Tuning a minibinder against a bacterial sugar epimerase

The starting design is an 84-residue helical minibinder that meets its target mainly through a long loop and the third helix, which follows it. That target is a putative N-acetylmannosamine-6-phosphate 2-epimerase from Aliivibrio fischeri. All the complexes here are computer models, and the binding outcomes are predicted from them rather than measured.

Target sequence: MGSNIDKTLNALSQGFVSSCQPVDDGPMDKPEIVAAMAMASVEGGAIGLRIEGIDNLKAVRPHVSVPIIGIIKRDLDDSEVRITPYIEDVIALKEAGADIIAIDATHRPRPVPVEELVKKIQSLGCLVMADSSTYEEGMFCHGLGVEIIGTTLSGYTTPVTPKEPDFPFIQQLANQGCFVMAEGRFNSPQLAREAIEAGASCVTVGSAITRIEHICGWFKSEVELGKKNMVKDIA

Starting design: MALSEEELIQKVAELAYEKYGENAKFDKKQVKRLMEEVAEENGAELEDFGIDPIPDNDDYSNFHRIAFLIKQAYLKLVKERKEQ

Folding the sequences together gives this model.
């Protein structure tokens, strides 16, 4: 258990994780395509993967040897929590080959307490990643013995999502000795470098690697701005 | 005269009840269409509520938060109508 934890954390340290989550119901939202994204990510230098869903995880697992962070996303009737909310999710993710299981670690109402999920994940021999939105949430999990503290939900639990990544949050957690996974709005190689410089132990990148529809939208917006600027200059 | 987030939530819940009674399913497509209809009827756009105009099904977006709140308002409405 302890030596496996050290191996996994060492494998992730100072690298980046590719979050291979295509747009829901989009043309790339198929297990075989998710597996191809994951394999390409590893070929390109990703030292870990973040994979949603049992079918996707089963499709990816045989093709890669890097650590896999598994999640299951659910839309609940009576909770805003969506990431890995149940004990059965934890069990299914372990059985499908996850090395690390990420959970929503926010203080929002939920069907299963964070402490109970953490205990179950660790009892199955997996590491826990806490997807946190605040310093207090991250430190609560750190105190429980959670191995990886993520900045994942910063800016996503309030009405307005900031444009920039939450570098101060990374710094606060790192100053307390957490293994920090920086995640959320790291949409350029430069921003990923800056996460490490801010004290993150590892960086997860999603949309900028695997969501072609979003990336195309970014390019389209800039092309349109260029067109608008050209018309203004000619007039 | 801007439509508030609370007004959007309530109006979408009411529209869902009007169209589907107690049987609204609230899949992502249904709720997005309902939101768009209410916003349009009130001279608003989904961007006014922090919902990104680029097609984004990111789990962390305001879409998912607002959709959850709409569902809660709808379920409350259903319960109240049964008690009348």
């Amino acid at each position: 258990m302890g030596s496996n934890i050290d191996k996994t954390l060492n494998a992730l340290s100072q690298g980046f994780v590719s979050s291979c989550q295509p747009v829901d119901d989009g043309p790339m939202d198929k297990p075989e395509i998710v597996a191809a994204m994951a394999m390409a990510s590893v070929e390109g230098g990703a030292i870990g993967l973040r994979i949603e869903g049992i079918d996707n995880l089963k499709a990816v697992r045989p093709h890669v040897s890097v650590p896999i962070i598994g999640i299951i996303k659910r839309d609940l009737d009576d909770s805003e929590v969506r990431i890995t909310p149940y004990i059965e999710d934890v069990i299914a993710l372990k059985e499908a080959g996850a090395d690390i299981i990420a959970i929503d670690a926010t203080h929002r109402p939920r069907p299963v307490p964070v402490e109970e999920l953490v205990k179950k994940i660790q009892s199955l021999g997996c590491l826990v990643m806490a997807d946190s939105s605040t310093y207090e949430e991250g430190m609560f999990c750190h105190g429980l013995g959670v191995e990886i503290i993520g900045t994942t939900l910063s800016g996503y639990t309030t009405p307005v999502t900031p444009k920039e990544p939450d570098f101060p949050f990374i710094q606060q957690l790192a100053n307390q000795g957490c293994f920090v996974m920086a995640e959320g709005r790291f949409n350029s190689p430069q921003l990923a470098r800056e996460a490490i410089e801010a004290g993150a132990s590892c960086v997860t990148v999603g949309s900028a690697i695997t969501r072609i529809e979003h990336i195309c939208g970014w390019f389209k917006s800039e092309v349109e701005l260029g067109k608008k600027n050209m018309v203004k200059d000619i007039a | 005269m801007a439509l508030s987030e609370e007004e959007l939530i309530q109006k979408v819940a009411e529209l869902a009840y009007e169209k589907y009674g107690e049987n609204a399913k609230f899949d992502k497509k249904q709720v997005k269409r309902l939101m768009e209809e209410v916003a349009e009827e009130n001279g608003a756009e989904l961007e006014d509520f922090g919902i990104d105009p680029i097609p984004d099904n990111d789990d962390y977006s305001n879409f998912h938060r607002i959709a959850f709140l709409i569902k809660q308002a709808y379920l409350k409405l259903v319960k109240e109508r049964k008690e009348q």

In the binder's loop, I54 and P55 lie against the target helix bearing H214. Binder D58 and D59 form salt bridges with target R211 and K73, respectively, while binder Y60 nestles among target I83, T152, L153 and Y156. On the binder's third helix, N62 and R65 meet target P159, H64 rests on target R82, and F68, K71 and Q72 follow the target's acidic loop from D77 to E80. From the second helix, K28 pairs with target D24. This design is the first lead, and each mutant is built from the current lead and compared with it.

1. Q: What does I54Q do in the binder's loop? A: It leaves the ranking about the same. Glutamine lies against target H214 and G217 just as isoleucine does, which suggests that this spot does not require a purely hydrophobic side chain. The change is not kept.

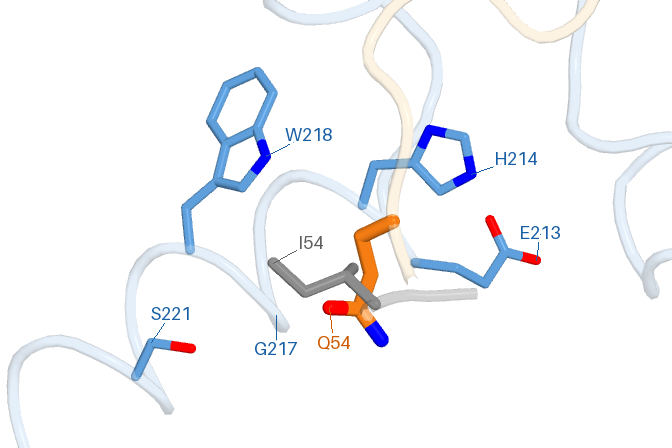
I54Q, with the old side chain in gray, the new one in orange, and target residues including H214, G217 and W218 in blue. Throughout, dashed lines are the polar contacts of just the one model drawn; the text goes by what most predictions agree on, which may be fewer bonds.

2. Q: How do D59A, N62Q and R65K fare together? A: Predicted binding hardly moves, and the lead stays. Alanine loses the salt bridge to target K73 but retains a backbone hydrogen bond to target R82, while binder Q62 and K65 only graze target P159. The binder shifts, gaining a salt bridge from K28 to target D75 and packing against target V23, which may offset the losses.

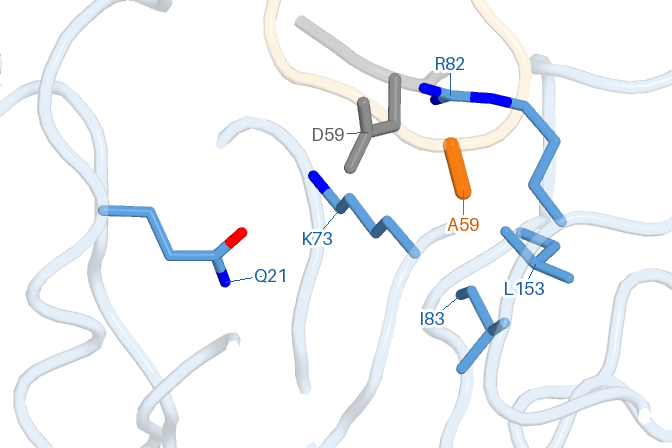
D59A beside target K73, R82 and I83.

3. Q: What happens with H64Q, R65Y and F68S on the third helix? A: This mutant ranks far worse and is dropped. In the lead, these positions cover target R82, P159 and the stretch from D78 to E80. The mutant has no reliable placement, so its contacts are unknown. Trading a broad phenyl ring for a small serine is a plausible cost, but the changes cannot be separated.

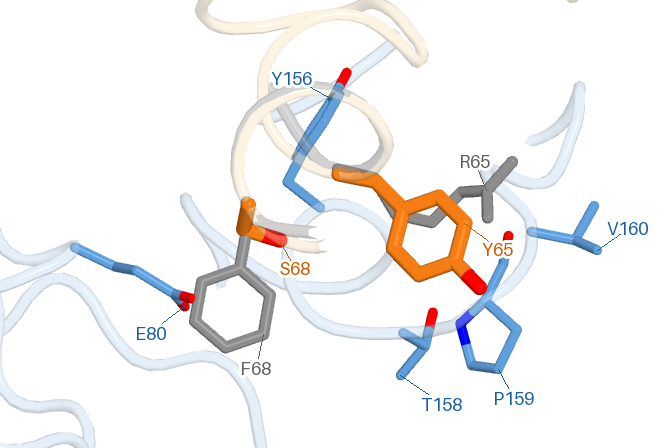
R65Y and F68S near target E80, Y156 and P159, with the old binder laid onto the new pose.

4. Q: Does K82E, near the binder's C-terminus, make a difference? A: The ranking is essentially unchanged. Neither lysine nor glutamate makes lasting contact with the target here, so the charge reversal is probably too remote to matter. The lead keeps K82.

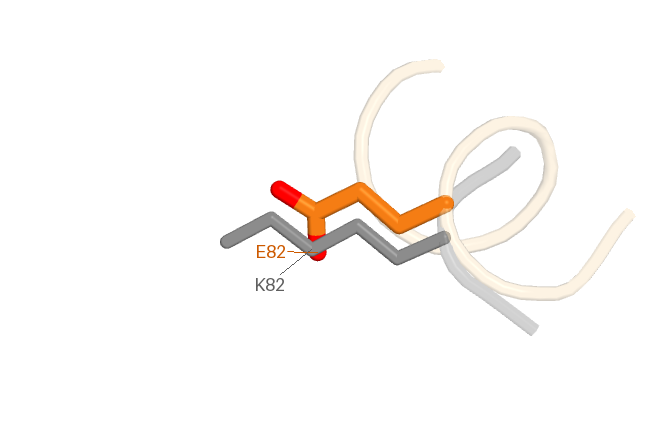
K82E, with no target residue close enough to be drawn.

5. Q: What comes of K28D, Y60N and F68G? A: They are predicted to impair binding severely and are discarded. The original residues supply the salt bridge to target D24, a hydrogen bond to target R50, and aromatic packing around target Y156 and S79. The model cannot place the mutant with confidence. Removing both rings and setting an acid opposite target D24 could each contribute.

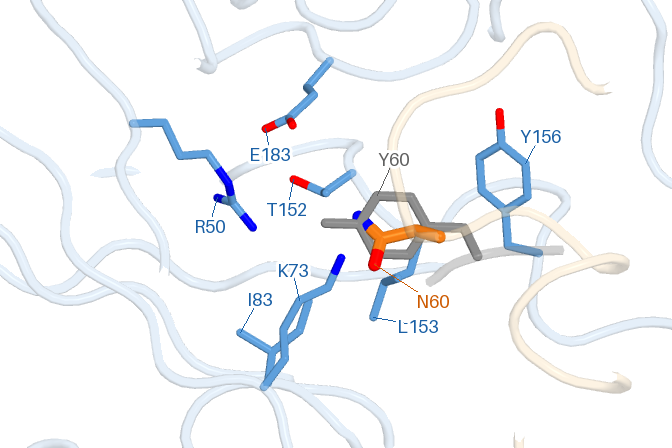
Y60N among target R50, I83, T152, L153 and Y156.

6. Q: How does the design respond to D56Y, H64Q and R65V? A: It ranks worse, so the lead stands. Binder D56 originally just brushes target H214, while H64 and R65 lean on target R82 and P159. No dependable pose emerges for the mutant, leaving the cause unresolved.

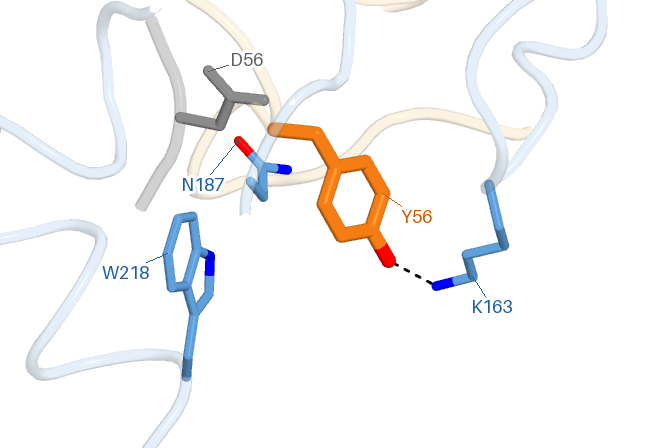
D56Y near target K163, N187 and W218, with the old binder superimposed on the new pose.

7. Q: What is the effect of D59Q, H64Q and Q72R? A: Predicted binding is slightly impaired, and none is kept. In a shifted pose, binder Q59 lies against target T152, Y156 and E183, without the old salt bridge to target K73. Binder R72 loses the hydrogen bond to the backbone of target D77, although Q64 gains one to target R82. The losses may narrowly outweigh the gains.

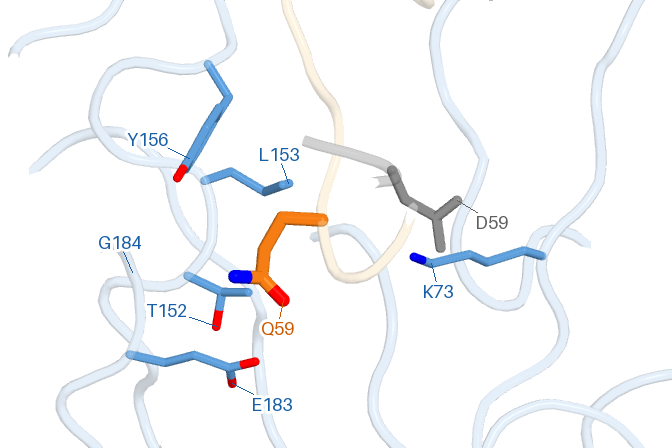
D59Q with target K73, T152, Y156 and E183, the old binder overlaid on the new pose.

8. Q: Where do D56T, N57H and K71V leave the design? A: It ranks worse, and the starting design remains the lead. Binder D56 and N57 only skim target H214 beforehand, whereas K71 forms a salt bridge with target D77. Valine cannot supply that charge, a possible explanation, but the mutant's placement is too uncertain to tell.

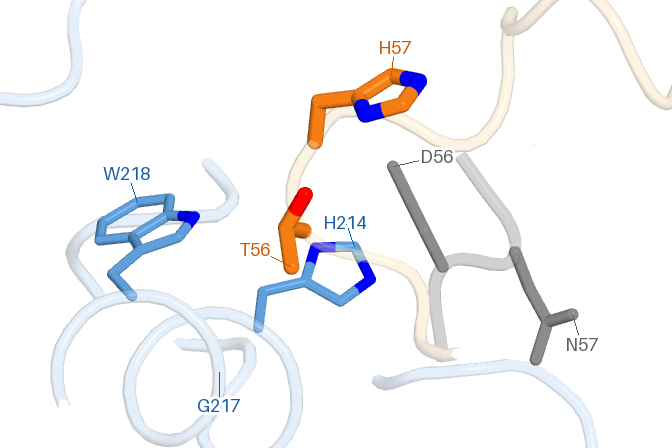
D56T and N57H near target H214, G217 and W218, with the old binder laid onto the new pose.

9. Q: What does R65H do by itself? A: It is predicted to improve binding and becomes the current lead. Arginine rests against target P159, but histidine instead packs against target E80 and hydrogen-bonds to it. The compact polar ring seems well matched to the edge of this acidic loop. The binder's own loop also gains hydrogen bonds, from D56 to target N187 and from N57 to target R211.

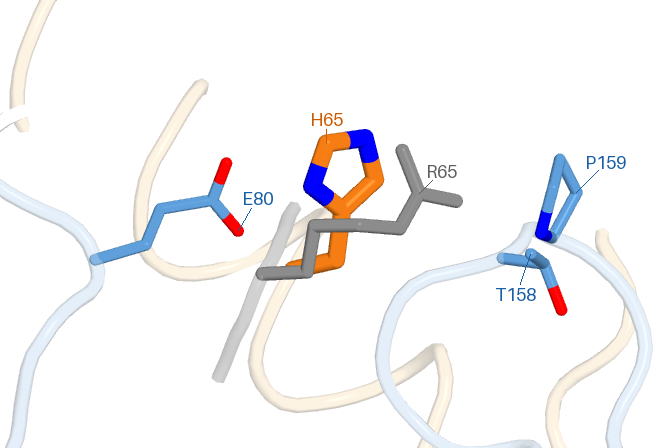
R65H with target E80, T158 and P159.

10. Q: How does H64Y fare next door? A: It ranks about level with the current lead and is not kept. Either ring packs against target R82, a reasonable partner given arginine's flat guanidinium group. Elsewhere, the binder's loop gains salt bridges to target K163 but gives up hydrogen bonds to target N187, S207 and R211, apparently an even trade.

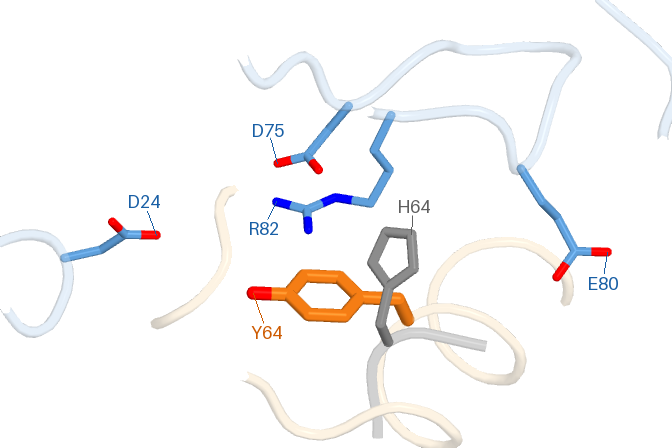
H64Y beside target R82, with D24, D75 and E80 nearby.

11. Q: What follows from D59Y alone? A: The mutant ranks worse and is set aside. In the current lead, the aspartate forms salt bridges with target K73 and R211. Tyrosine instead hydrogen-bonds to target R50 and E183 and packs against target T152, L153 and Y156, and the binder shifts. Since the mutant containing D59A holds level, lost charge may be only part of the cost, with the ring's bulk adding to it.

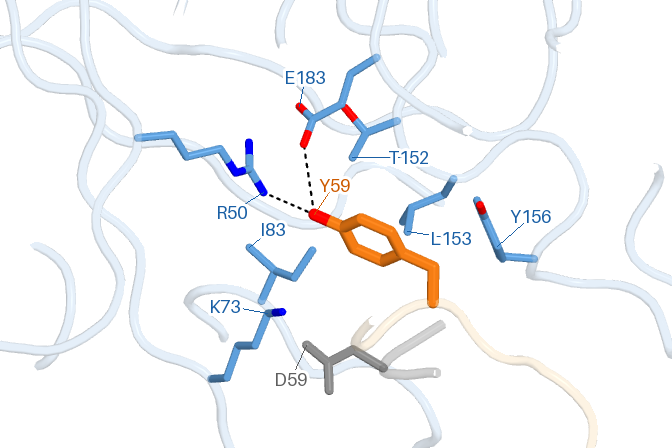
D59Y among target R50, K73, Y156 and E183.

12. Q: And what about I54Y alone? A: There is no appreciable change in rank, so the lead stays. Isoleucine now packs against target G217 and W218, whereas tyrosine lies on target H214 and G217 and makes a backbone hydrogen bond to W218. Any benefit may be cancelled by losses nearby, including binder D58's salt bridge to target R211.

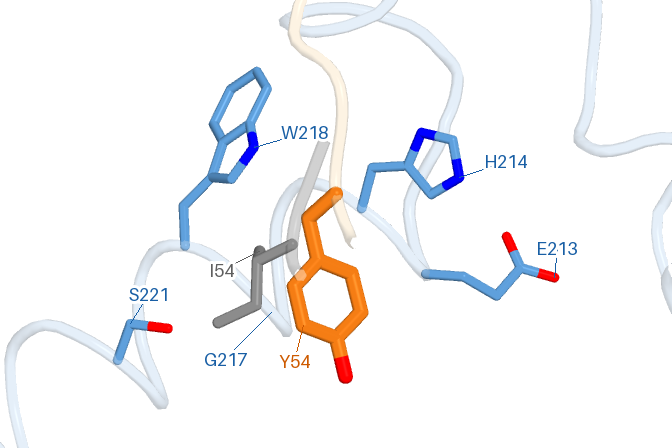
I54Y along target H214, G217 and W218.

13. Q: What do K28Y, P55V and Q72R do together? A: Predicted binding stays much the same, and they are not carried forward. Binder Y28 loses the salt bridge to target D24, and V55 makes only glancing contact where proline packs against target H214. This time R72 preserves the hydrogen bond to the backbone of target D77 and adds a salt bridge to target D78, perhaps compensating.

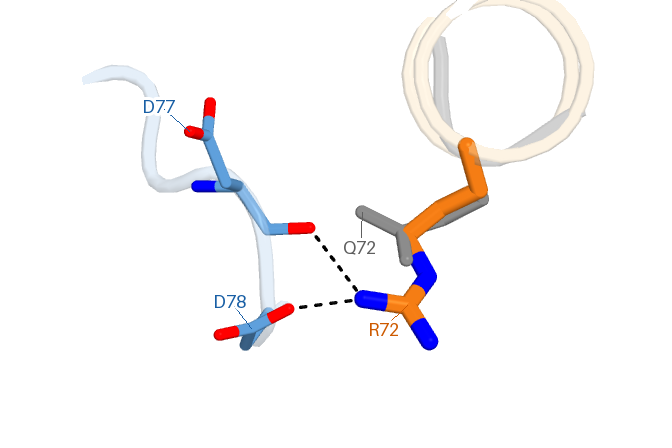
Q72R beside target D77 and D78.

14. Q: How does the combination of I54Y, D59E and N62M turn out? A: It ranks better, and all three join H65 in the current lead. Binder E59 keeps the salt bridge to target K73, exchanges the one to target R211 for one to R50, and hydrogen-bonds to target Q21. Binder Y54 spans target H214, G217 and W218, while M62 stays on target P159. Glutamate's longer reach toward these basic residues is an appealing explanation, especially as I54Y alone is neutral, but methionine or the combination could also be responsible.

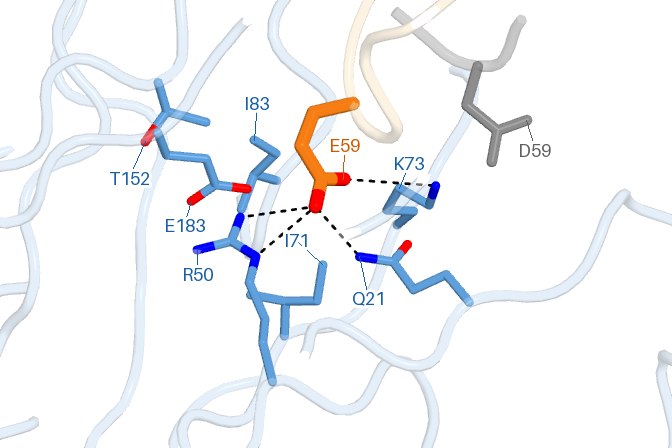
D59E with target Q21, R50, K73 and E183, the old binder superimposed on the new pose.

15. Q: What happens with I9V, R33E and L75M, one on each binder helix? A: The trio is predicted to improve binding and is carried forward. Positions 9 and 33 have no persistent target contact before or after, and position 75 goes from none to a light touch on target D77. Binder D56 regains a backbone hydrogen bond to target S207, but the contacts do not really explain the result.

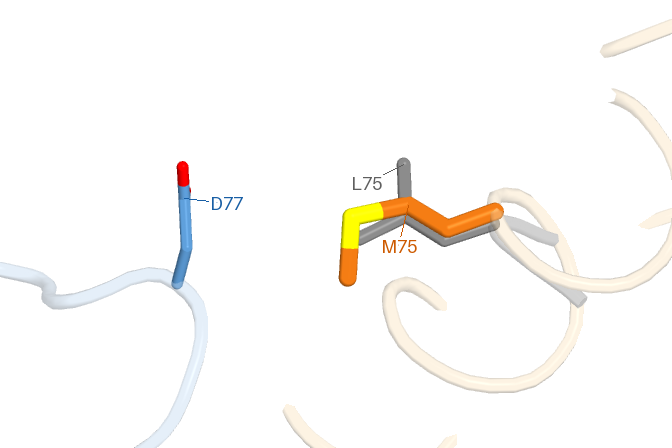
L75M near target D77.

16. Q: What is the result of D58P, E59Y and H65R? A: This mutant ranks far worse, leaving the lead in place. Proline gives up the salt bridge to target R211 and the hydrogen bond to target S207. Tyrosine hydrogen-bonds to target Q21 and R50 but loses the salt bridges to R50 and K73, while arginine leaves target E80 for P159. The earlier single changes also favor an acid over tyrosine at 59 and histidine over arginine at 65, so both probably contribute. Proline's share is unknown.

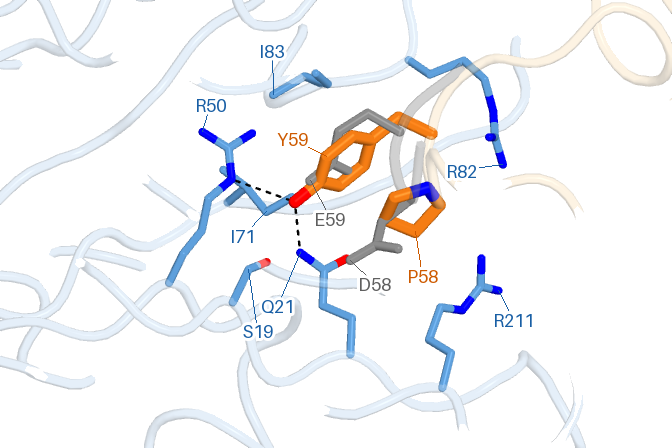
E59Y and D58P among target Q21, R50, I83 and R211.

The best design overall is mutant 15, which ranks far better than the start and carries I9V, R33E, I54Y, D59E, N62M, R65H and L75M. Its interface is modeled with moderate confidence.

Final design: MALSEEELVQKVAELAYEKYGENAKFDKKQVKELMEEVAEENGAELEDFGIDPYPDNDEYSMFHHIAFLIKQAYMKLVKERKEQ

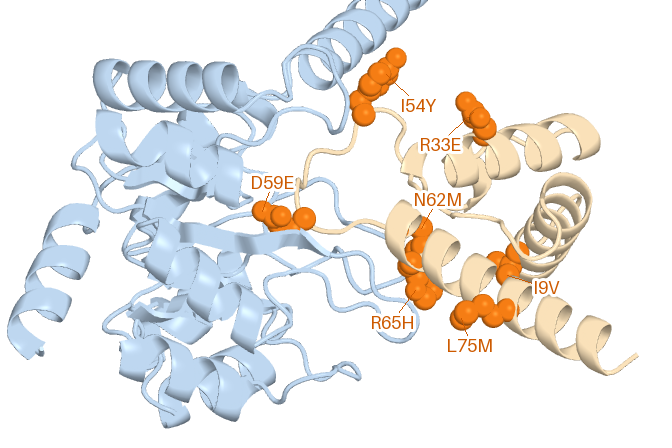
The whole final complex, with the target in pale blue, the binder in pale orange, and side chains that differ from the start as orange spheres.

So what does this target want? The predictions favor an acidic binder loop facing its basic residues: D58 pairs with target R211, and E59 reaches target R50 and K73. Around them, the small polar D56 and N57 supply hydrogen bonds, and the aromatic Y60 lies against target R82, R108 and Y156. Binder position 54 is more forgiving, accepting isoleucine, glutamine or tyrosine against the target's H214 helix.

Along the binder's third helix, the best-supported choice is histidine at 65, facing target E80, since it improves the ranking on its own. The favored designs also have a ring at 64 against target R82, phenylalanine at 68 over the acidic loop, and lysine at 71 paired with target D77, while the best has methionine at 62 on target P159.

The predictions argue most directly against tyrosine at binder position 59. They also disfavor every mutant that strips the ring from 60, 64 or 68, or the charge from 56, 58 or 71, although those changes appear only in combinations and none can be blamed alone.